The target is a GIY-YIG nuclease family protein from Actinomycetes.

Target sequence: MTATLPTGPILTVGRLGSLPGAAGRYFHQSLFEAIPWSRRWIFDDADIVTAIYLISDSQDRLRWLGQVNRNDGLPGRLAQHHTSPTKRAVFAKIRILHLADWTPPEAIDTIEGRCADLLQIRQSMRPRVWPSASAWPELVV

Starting binder: MSIEEIERMFRRSVRRLRRLIRRVEDADDEELELAYRFMVSLAQVFLNDFARFAAEFSDNPEVQRLLRRFFGEAIEKVREFLRRYRRRRR

Computed backbone of the complex, before any changes:
């Protein structure tokens, strides 16, 4: 039995532009010009250790929302995804919301949830329990 | 945050810049432009962290010495990257 990956919204400029606010004081940089999946090796050198990443298909539809923290590293997470034939079939582009290296892990979880809310996927893409926005008061507007 | 954690964070930030320098040597044109994008992005992250910690620890001479050291290192890496990048773009 082959599980299918859910398909999320198209990552328009407007949707992407809303995401830095989710990071609040932990925002460092957005890398929203898409990086082709075939060029993911660049992350071996960039050593991004705290981030929310978005993977889309070739039509810019969101296929995966994920995070990295100091324990996992982005290269390891992307390599793990690449072992899945289902993911290889659809993953085409990577975008990064780069967070401060000192971001607490619990804040990263909340930021991911806030991104999911802004992308309107909290209920619709593969079930992941994200904390509510209020779980980290420094992020509540 | 301990001074050891601060040092580790900035050492990582400088290491990121150093690693990108190596890409310039063997990159094709597309890879070279991607490396440039990341150099700019990661240098901005370094400066954001630098400014924050310089202000937050303004009264801590040990942290200030650390910051000055890493700033010097970061500048050297950016200059080296740009020198190699300009040579490749000629």

All structures and binding effects described here come from computational prediction, and none has been measured.

What does R22H do to the starting binder, whose R22, in helix 1, only grazes the target's D45?

Predicted binding is essentially unchanged, and the starting design remains the incumbent, the best so far. H22 makes no lasting contact with the target, which suggests the arginine contributes little here.

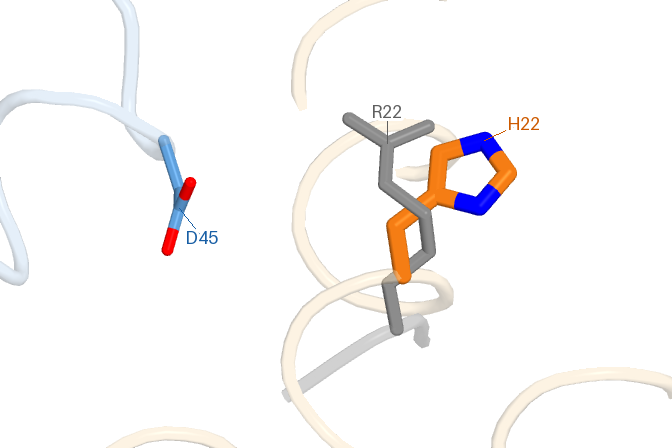
R22H near the target's D45, with the old side chain in gray, the new one in orange and target residues in blue. Throughout, dashed lines are the polar contacts of just the one model drawn; the text counts only contacts that most of the models share.

In helix 2, the binder's F53 rests against the target's W102. How does F53V fare?

It brings a large predicted loss and is discarded. The variant cannot be placed on the target reliably. A short, branched valine probably cannot replace a broad ring against tryptophan, and it also suits a helix less well.

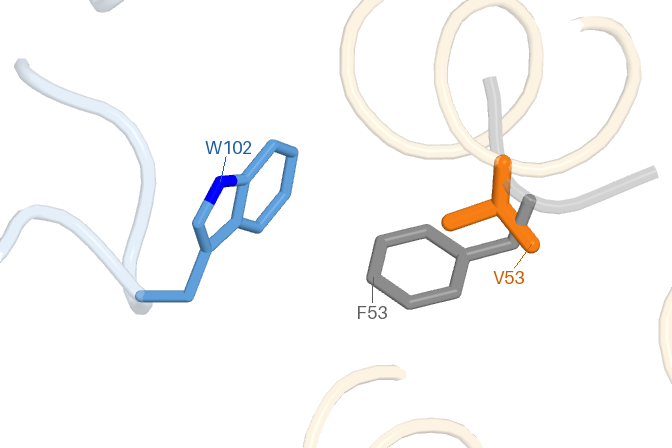
F53V beside the target's W102.

The binder's F38, in helix 2, lies against a hydrophobic patch formed by the target's L31, I35, I42, F43 and A46. What follows from F38M?

Predicted binding is improved, and this variant becomes the incumbent. M38 keeps the contacts with L31, I42, F43 and A46 but gives up I35. Since it gains no new partner, the likely explanation is that a flexible nonpolar chain fits the patch more comfortably than a rigid ring.

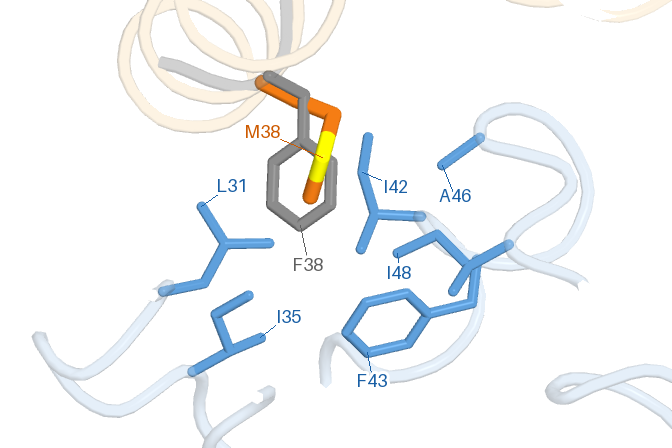
F38M among the target's L31, I35, I42, F43, A46 and I48.

What about I3L, near the start of helix 1, where the binder's isoleucine has no consistent contact with the target?

The step leaves predicted binding about where it was, so the incumbent stands. L3 also stays clear of the target, and exchanging similar hydrophobic residues away from the interface seems to matter little.

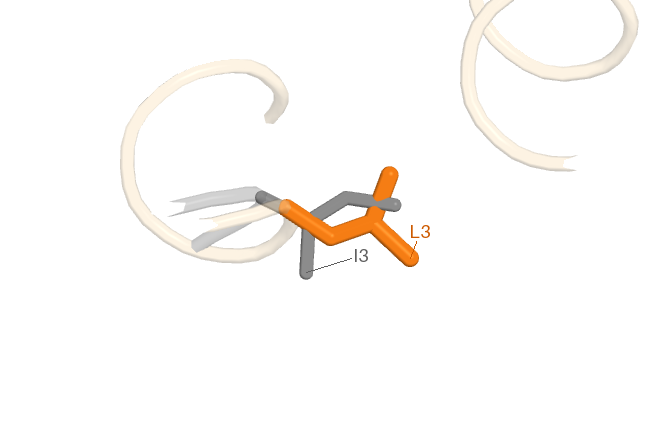
I3L, with no target residue close enough to be drawn.

The binder's R12, in helix 1, touches the target's D47 and V49 and forms salt bridges with D47 and D101. What is the effect of R12N?

The mutation is predicted to impair binding and is not kept. N12 has no stable partner on the target. Asparagine is shorter and neutral, so it probably lacks both the reach and the charge to engage these aspartates.

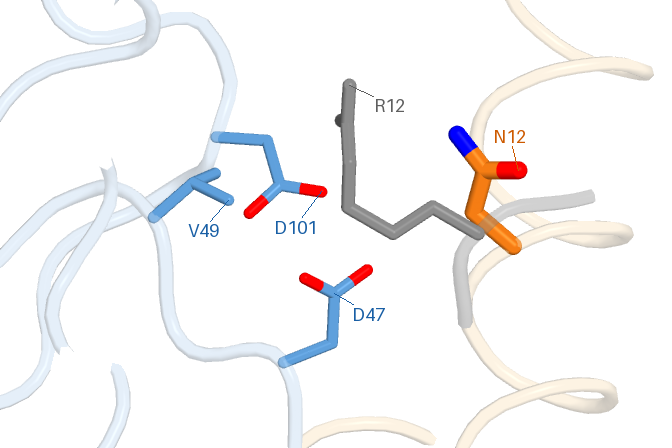
R12N with the target's D47, V49 and D101.

In helix 2, the binder's L34 nestles against the target's I35, R39 and I42. Where does L34F lead?

Predicted binding is sharply reduced, and the leucine stays. No dependable bound arrangement emerges, so the cause can only be inferred. The space between these target residues may accommodate a leucine but not a larger, flat ring.

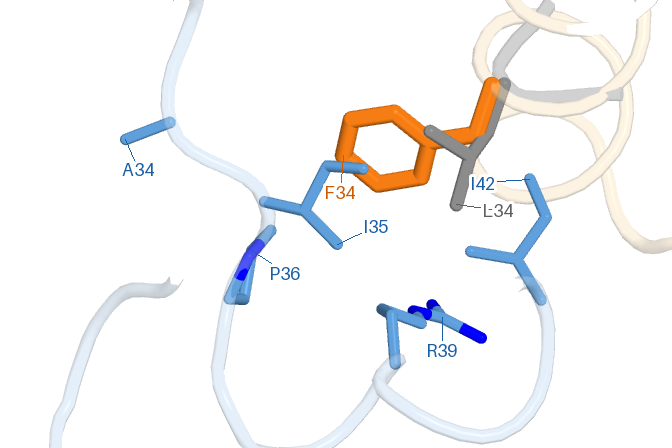
L34F with the target's A34, I35, P36, R39 and I42.

The binder's E31, early in helix 2, forms a salt bridge with the target's R39 and leans on its W41. What happens with E31Q?

The result is a large predicted loss, and the mutation is dropped. The modelled complex becomes too uncertain to read contacts from. Glutamine has nearly the shape of glutamate without its charge, which points to the attraction to R39 as the important feature.

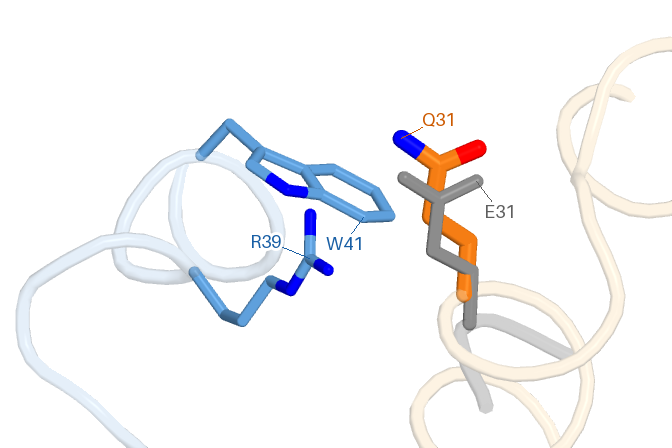
E31Q beside the target's R39 and W41.

From helix 1, the binder's R16 touches the target's A46 and D47, hydrogen bonds to the backbone of both, and forms a salt bridge with D101. How does R16Y compare?

It is predicted to impair binding severely, leaving the incumbent in place. The variant finds no convincing position on the target. Tyrosine is rigid and uncharged, and presumably cannot copy the way arginine donates hydrogen bonds to backbone oxygens while pairing with a carboxylate.

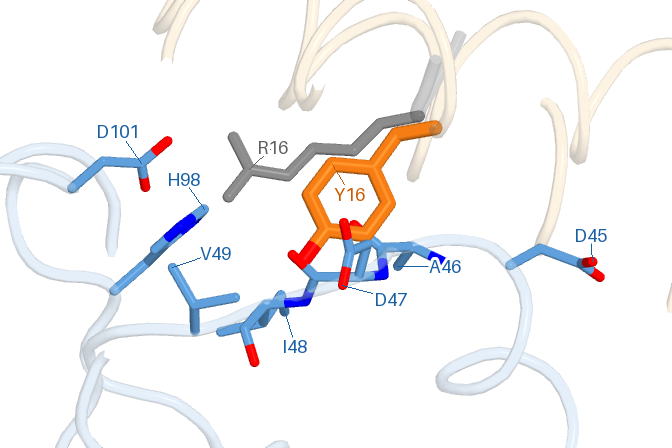
R16Y, laid onto the earlier design's pose, with the target's D45, A46, D47, I48, V49, H98 and D101.

The binder's R19, in helix 1, hydrogen bonds to the backbone of the target's D44 and touches D45, while its E30, in helix 2, forms a salt bridge with the target's R39. What does R19H/E30D do?

Predicted binding is reduced, and neither mutation is retained. H19 still touches D45 but loses the hydrogen bond, and D30 only brushes R39. Both replacements are shorter and may fall short of their partners, though their separate effects are unknown.

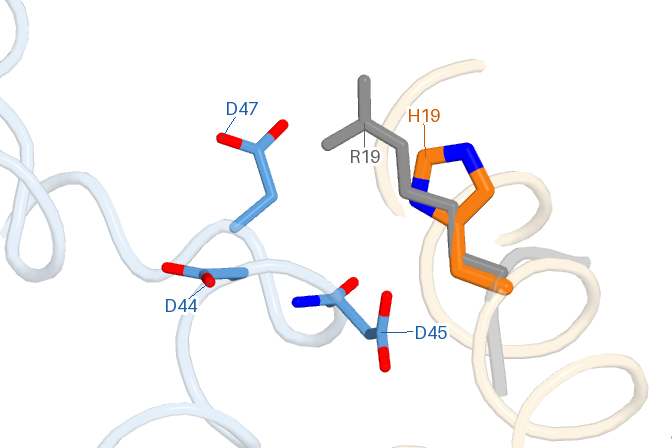
R19H with the target's D44, D45 and D47.

In helix 2, the binder's N48 makes only glancing contact with the target's H28. What comes of N48P?

Predicted binding drops steeply, so the asparagine is kept. P48 does not engage the target, and the binder's nearby V45 loses its contact with the target's H98. Proline lacks the backbone NH that a helix relies on, so it probably distorts this stretch and disturbs its neighbours.

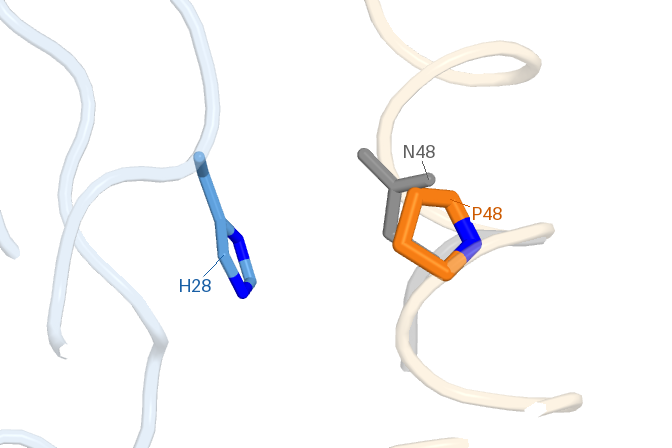
N48P near the target's H28.

The binder's D28, in the loop before helix 2, skims the target's R39, and its S41, within that helix, touches the target's L31. How does D28L/S41L turn out?

The pair gives a large predicted loss and is set aside. There is no trustworthy model of the bound variant. Removing a negative charge near R39 could be responsible, as could a poor fit for leucine at position 41, and this step cannot distinguish them.

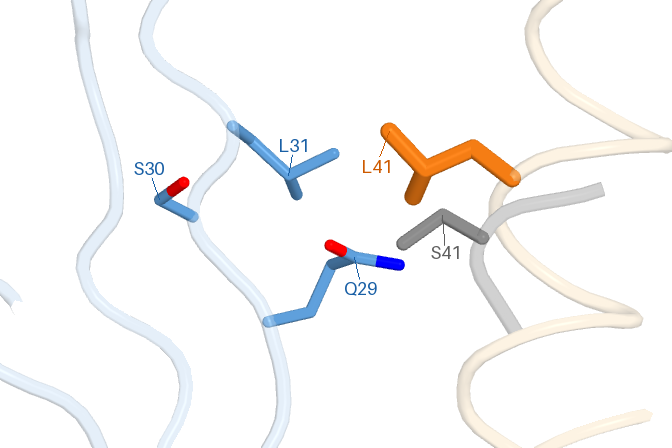
S41L, laid onto the earlier design's pose, with the target's Q29, S30 and L31.

What does S41H do by itself, replacing that same binder serine against the target's L31?

It yields a predicted gain and joins F38M in the incumbent. H41 touches the target's Q29, L31 and H98 and hydrogen bonds to H98. The binder's Q44 also settles against Q29, while its M9 loses contact with the target's W102. Histidine likely suits this partly polar strand surface because it combines a ring for packing with nitrogens for hydrogen bonding.

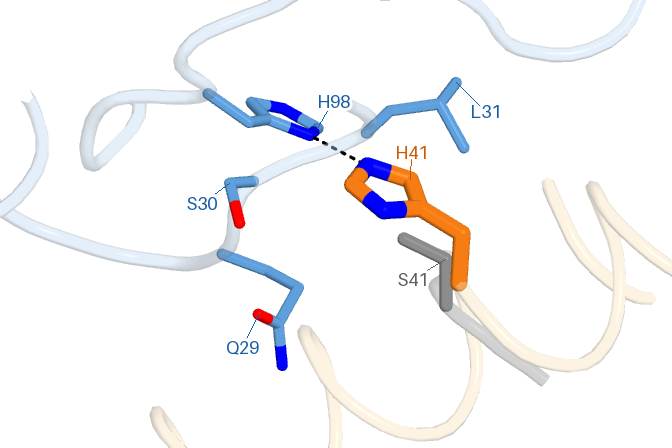
S41H with the target's Q29, S30, L31 and H98.

In the incumbent, the binder's R12 forms a salt bridge with the target's D47. What is the result of R12Y?

Predicted binding is reduced, and the arginine remains. Y12 makes no persistent target contact, and the binder's R37 loses a hydrogen bond to the backbone of the target's A34. With both a small and a large neutral residue faring worse, positive charge looks more important here than size.

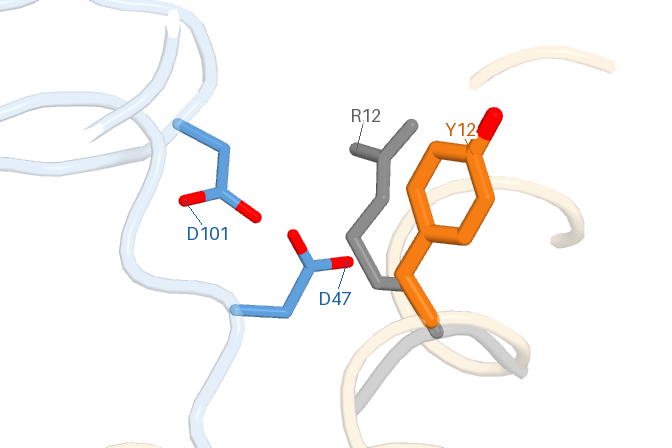
R12Y with the target's D47 and D101.

The binder's E31 pairs with the target's R39 and touches W41, and further along helix 2 its L42 sits against the target's A46. What does E31D/L42D bring?

It brings a predicted loss, and the incumbent is unchanged. D31 preserves the salt bridge and the W41 contact, but D42 hardly reaches A46, and the binder's M38 loses A46 too. Elsewhere the binder's M9, R12 and F53 gain contacts with the target's D101, D47 and W102 respectively, while its R37 loses the bond to the target's A34. A carboxylate beside the hydrophobic patch is the likelier cause, although L42D is not tested alone.

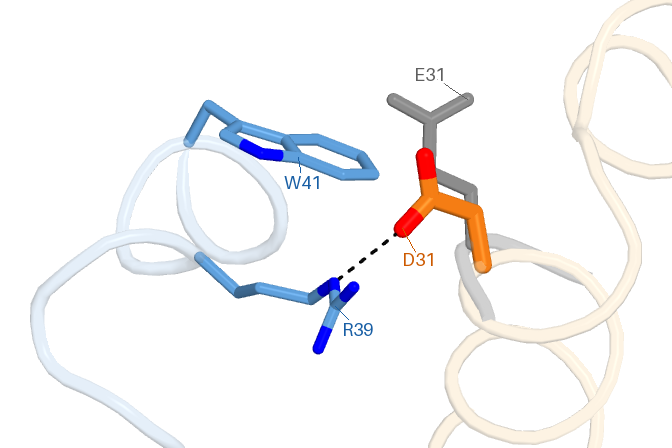
E31D beside the target's R39 and W41.

How does E31D/A35V fare, combining the same change at the binder's partner for R39 and W41 with one at its A35, a helix 2 residue that lightly touches the target's I42?

Predicted binding is improved, and both mutations enter the incumbent. D31 retains the salt bridge and lies against the target's R39 and W41, while V35 grazes its W41 and I42. In helix 1, the binder's R16 gains a salt bridge with the target's D47 as R15 loses one, and L20 meets the target's D45. The binder's R37 again loses its bond to the target's A34. Keeping the charge while adding a little nonpolar bulk may tighten the fit, but neither mutation can be credited alone.

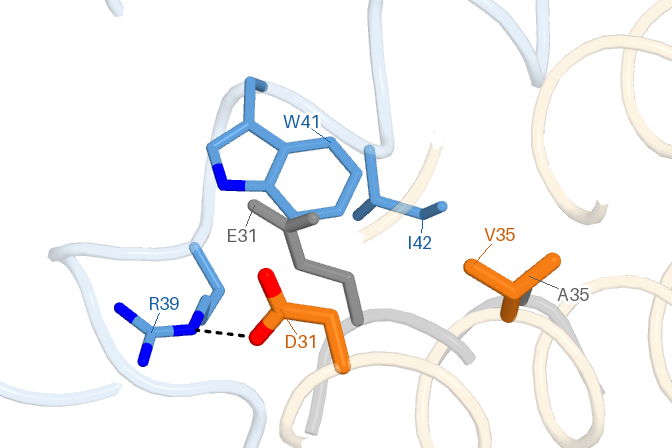
E31D/A35V with the target's R39, W41 and I42.

The binder's R16 now touches the target's A46 and D47, hydrogen bonds to the D47 backbone and forms salt bridges with D47 and D101, while its F53 only brushes the target's W102. What follows from R16K/F53H?

The pair is predicted to impair binding and is not adopted. K16 keeps the packing and the backbone bond but loses the salt bridges, H53 still skims W102, and the binder's L20 leaves the target's D45. Lysine's single amino group may be unable to span partners as arginine's broad tip does, though F53H could also contribute.

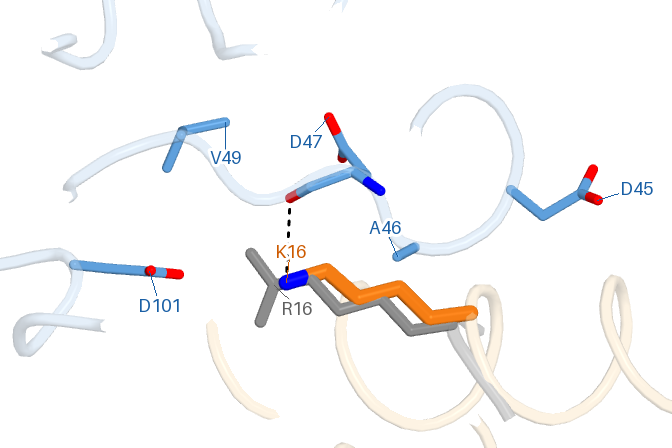
R16K with the target's D45, A46, D47, V49 and D101.

In helix 2, the binder's R37 holds the target's E33 through packing, a salt bridge and a backbone hydrogen bond, and its L42 touches the target's A46. What does R37A/L42F do?

Predicted binding is greatly reduced, and both mutations are discarded. A37 loses hold of the target, while F42 reaches its A46, I48 and H98. The binder's R12 gains a salt bridge with the target's D101, but its R16 loses the A46 contact and the D47 salt bridge, and its L20 loses D45. Releasing E33 may be costly, or the larger ring may displace helix 1. Either way, touching more residues need not mean a better fit.

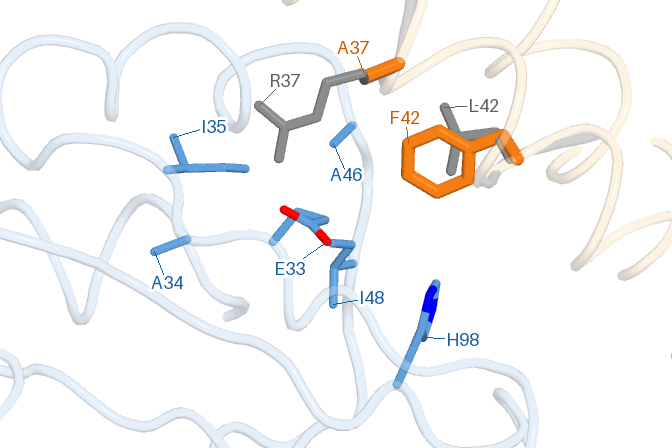
R37A/L42F with the target's E33, A34, I35, A46, I48 and H98.

The binder's R16 engages the target's A46, D47 and D101, and its H41 lies against the target's Q29, L31 and H98, hydrogen bonding to H98. What is the effect of R16I/H41T?

A large predicted loss follows, and the incumbent stays. I16 still touches A46 and D47 but makes no polar bonds, and T41 keeps Q29 and L31 but loses H98. The binder's R12 picks up the target's V49 and D47 backbone, and its R19 forms a salt bridge with D47. These apparently cannot offset the lost polar interactions, though the share of each mutation is unknown.

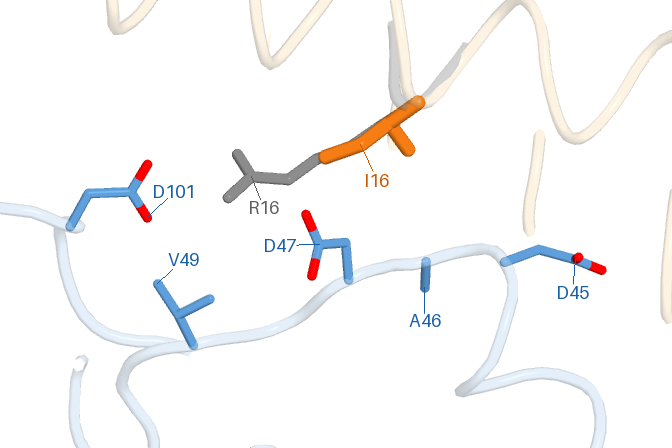
R16I with the target's D45, A46, D47, V49 and D101.

The best design overall carries E31D/A35V/F38M/S41H, with a confidently modelled interface and a large predicted gain over the start.

Final binder: MSIEEIERMFRRSVRRLRRLIRRVEDADDEDLELVYRMMVHLAQVFLNDFARFAAEFSDNPEVQRLLRRFFGEAIEKVREFLRRYRRRRR

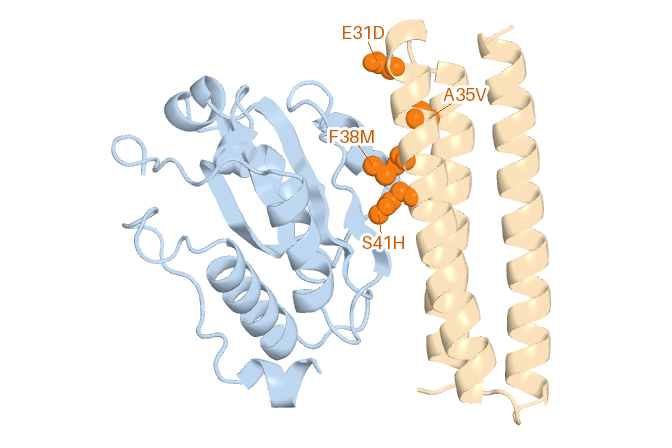
The final complex, with the target in pale blue, the binder in pale orange and the side chains that differ from the start as orange spheres.

Against this target, the predictions favor arginines on helix 1 facing the target's acidic D45, D47 and D101. The evidence is clearest at binder positions 12 and 16, and R19 and R23 also make contact in the final model. On helix 2, they favor a negative charge at 31 for the target's R39, accompanied by valine at 35 in the best design. The hydrophobic patch appears to want moderately sized nonpolar residues, with leucine at 34, methionine at 38 and probably leucine at 42. Histidine at 41 suits the target's Q29, L31 and H98. Phenylalanine at 53 near the target's W102 seems worth keeping, as does arginine at 37 for its E33, though that position changes only as part of a pair.

The predictions argue against neutralizing binder positions 12, 16 or 31, putting a bulky ring at 34, shrinking 53 to valine or placing proline within helix 2. A charge or a ring at 42 also looks risky, on evidence from paired mutations alone.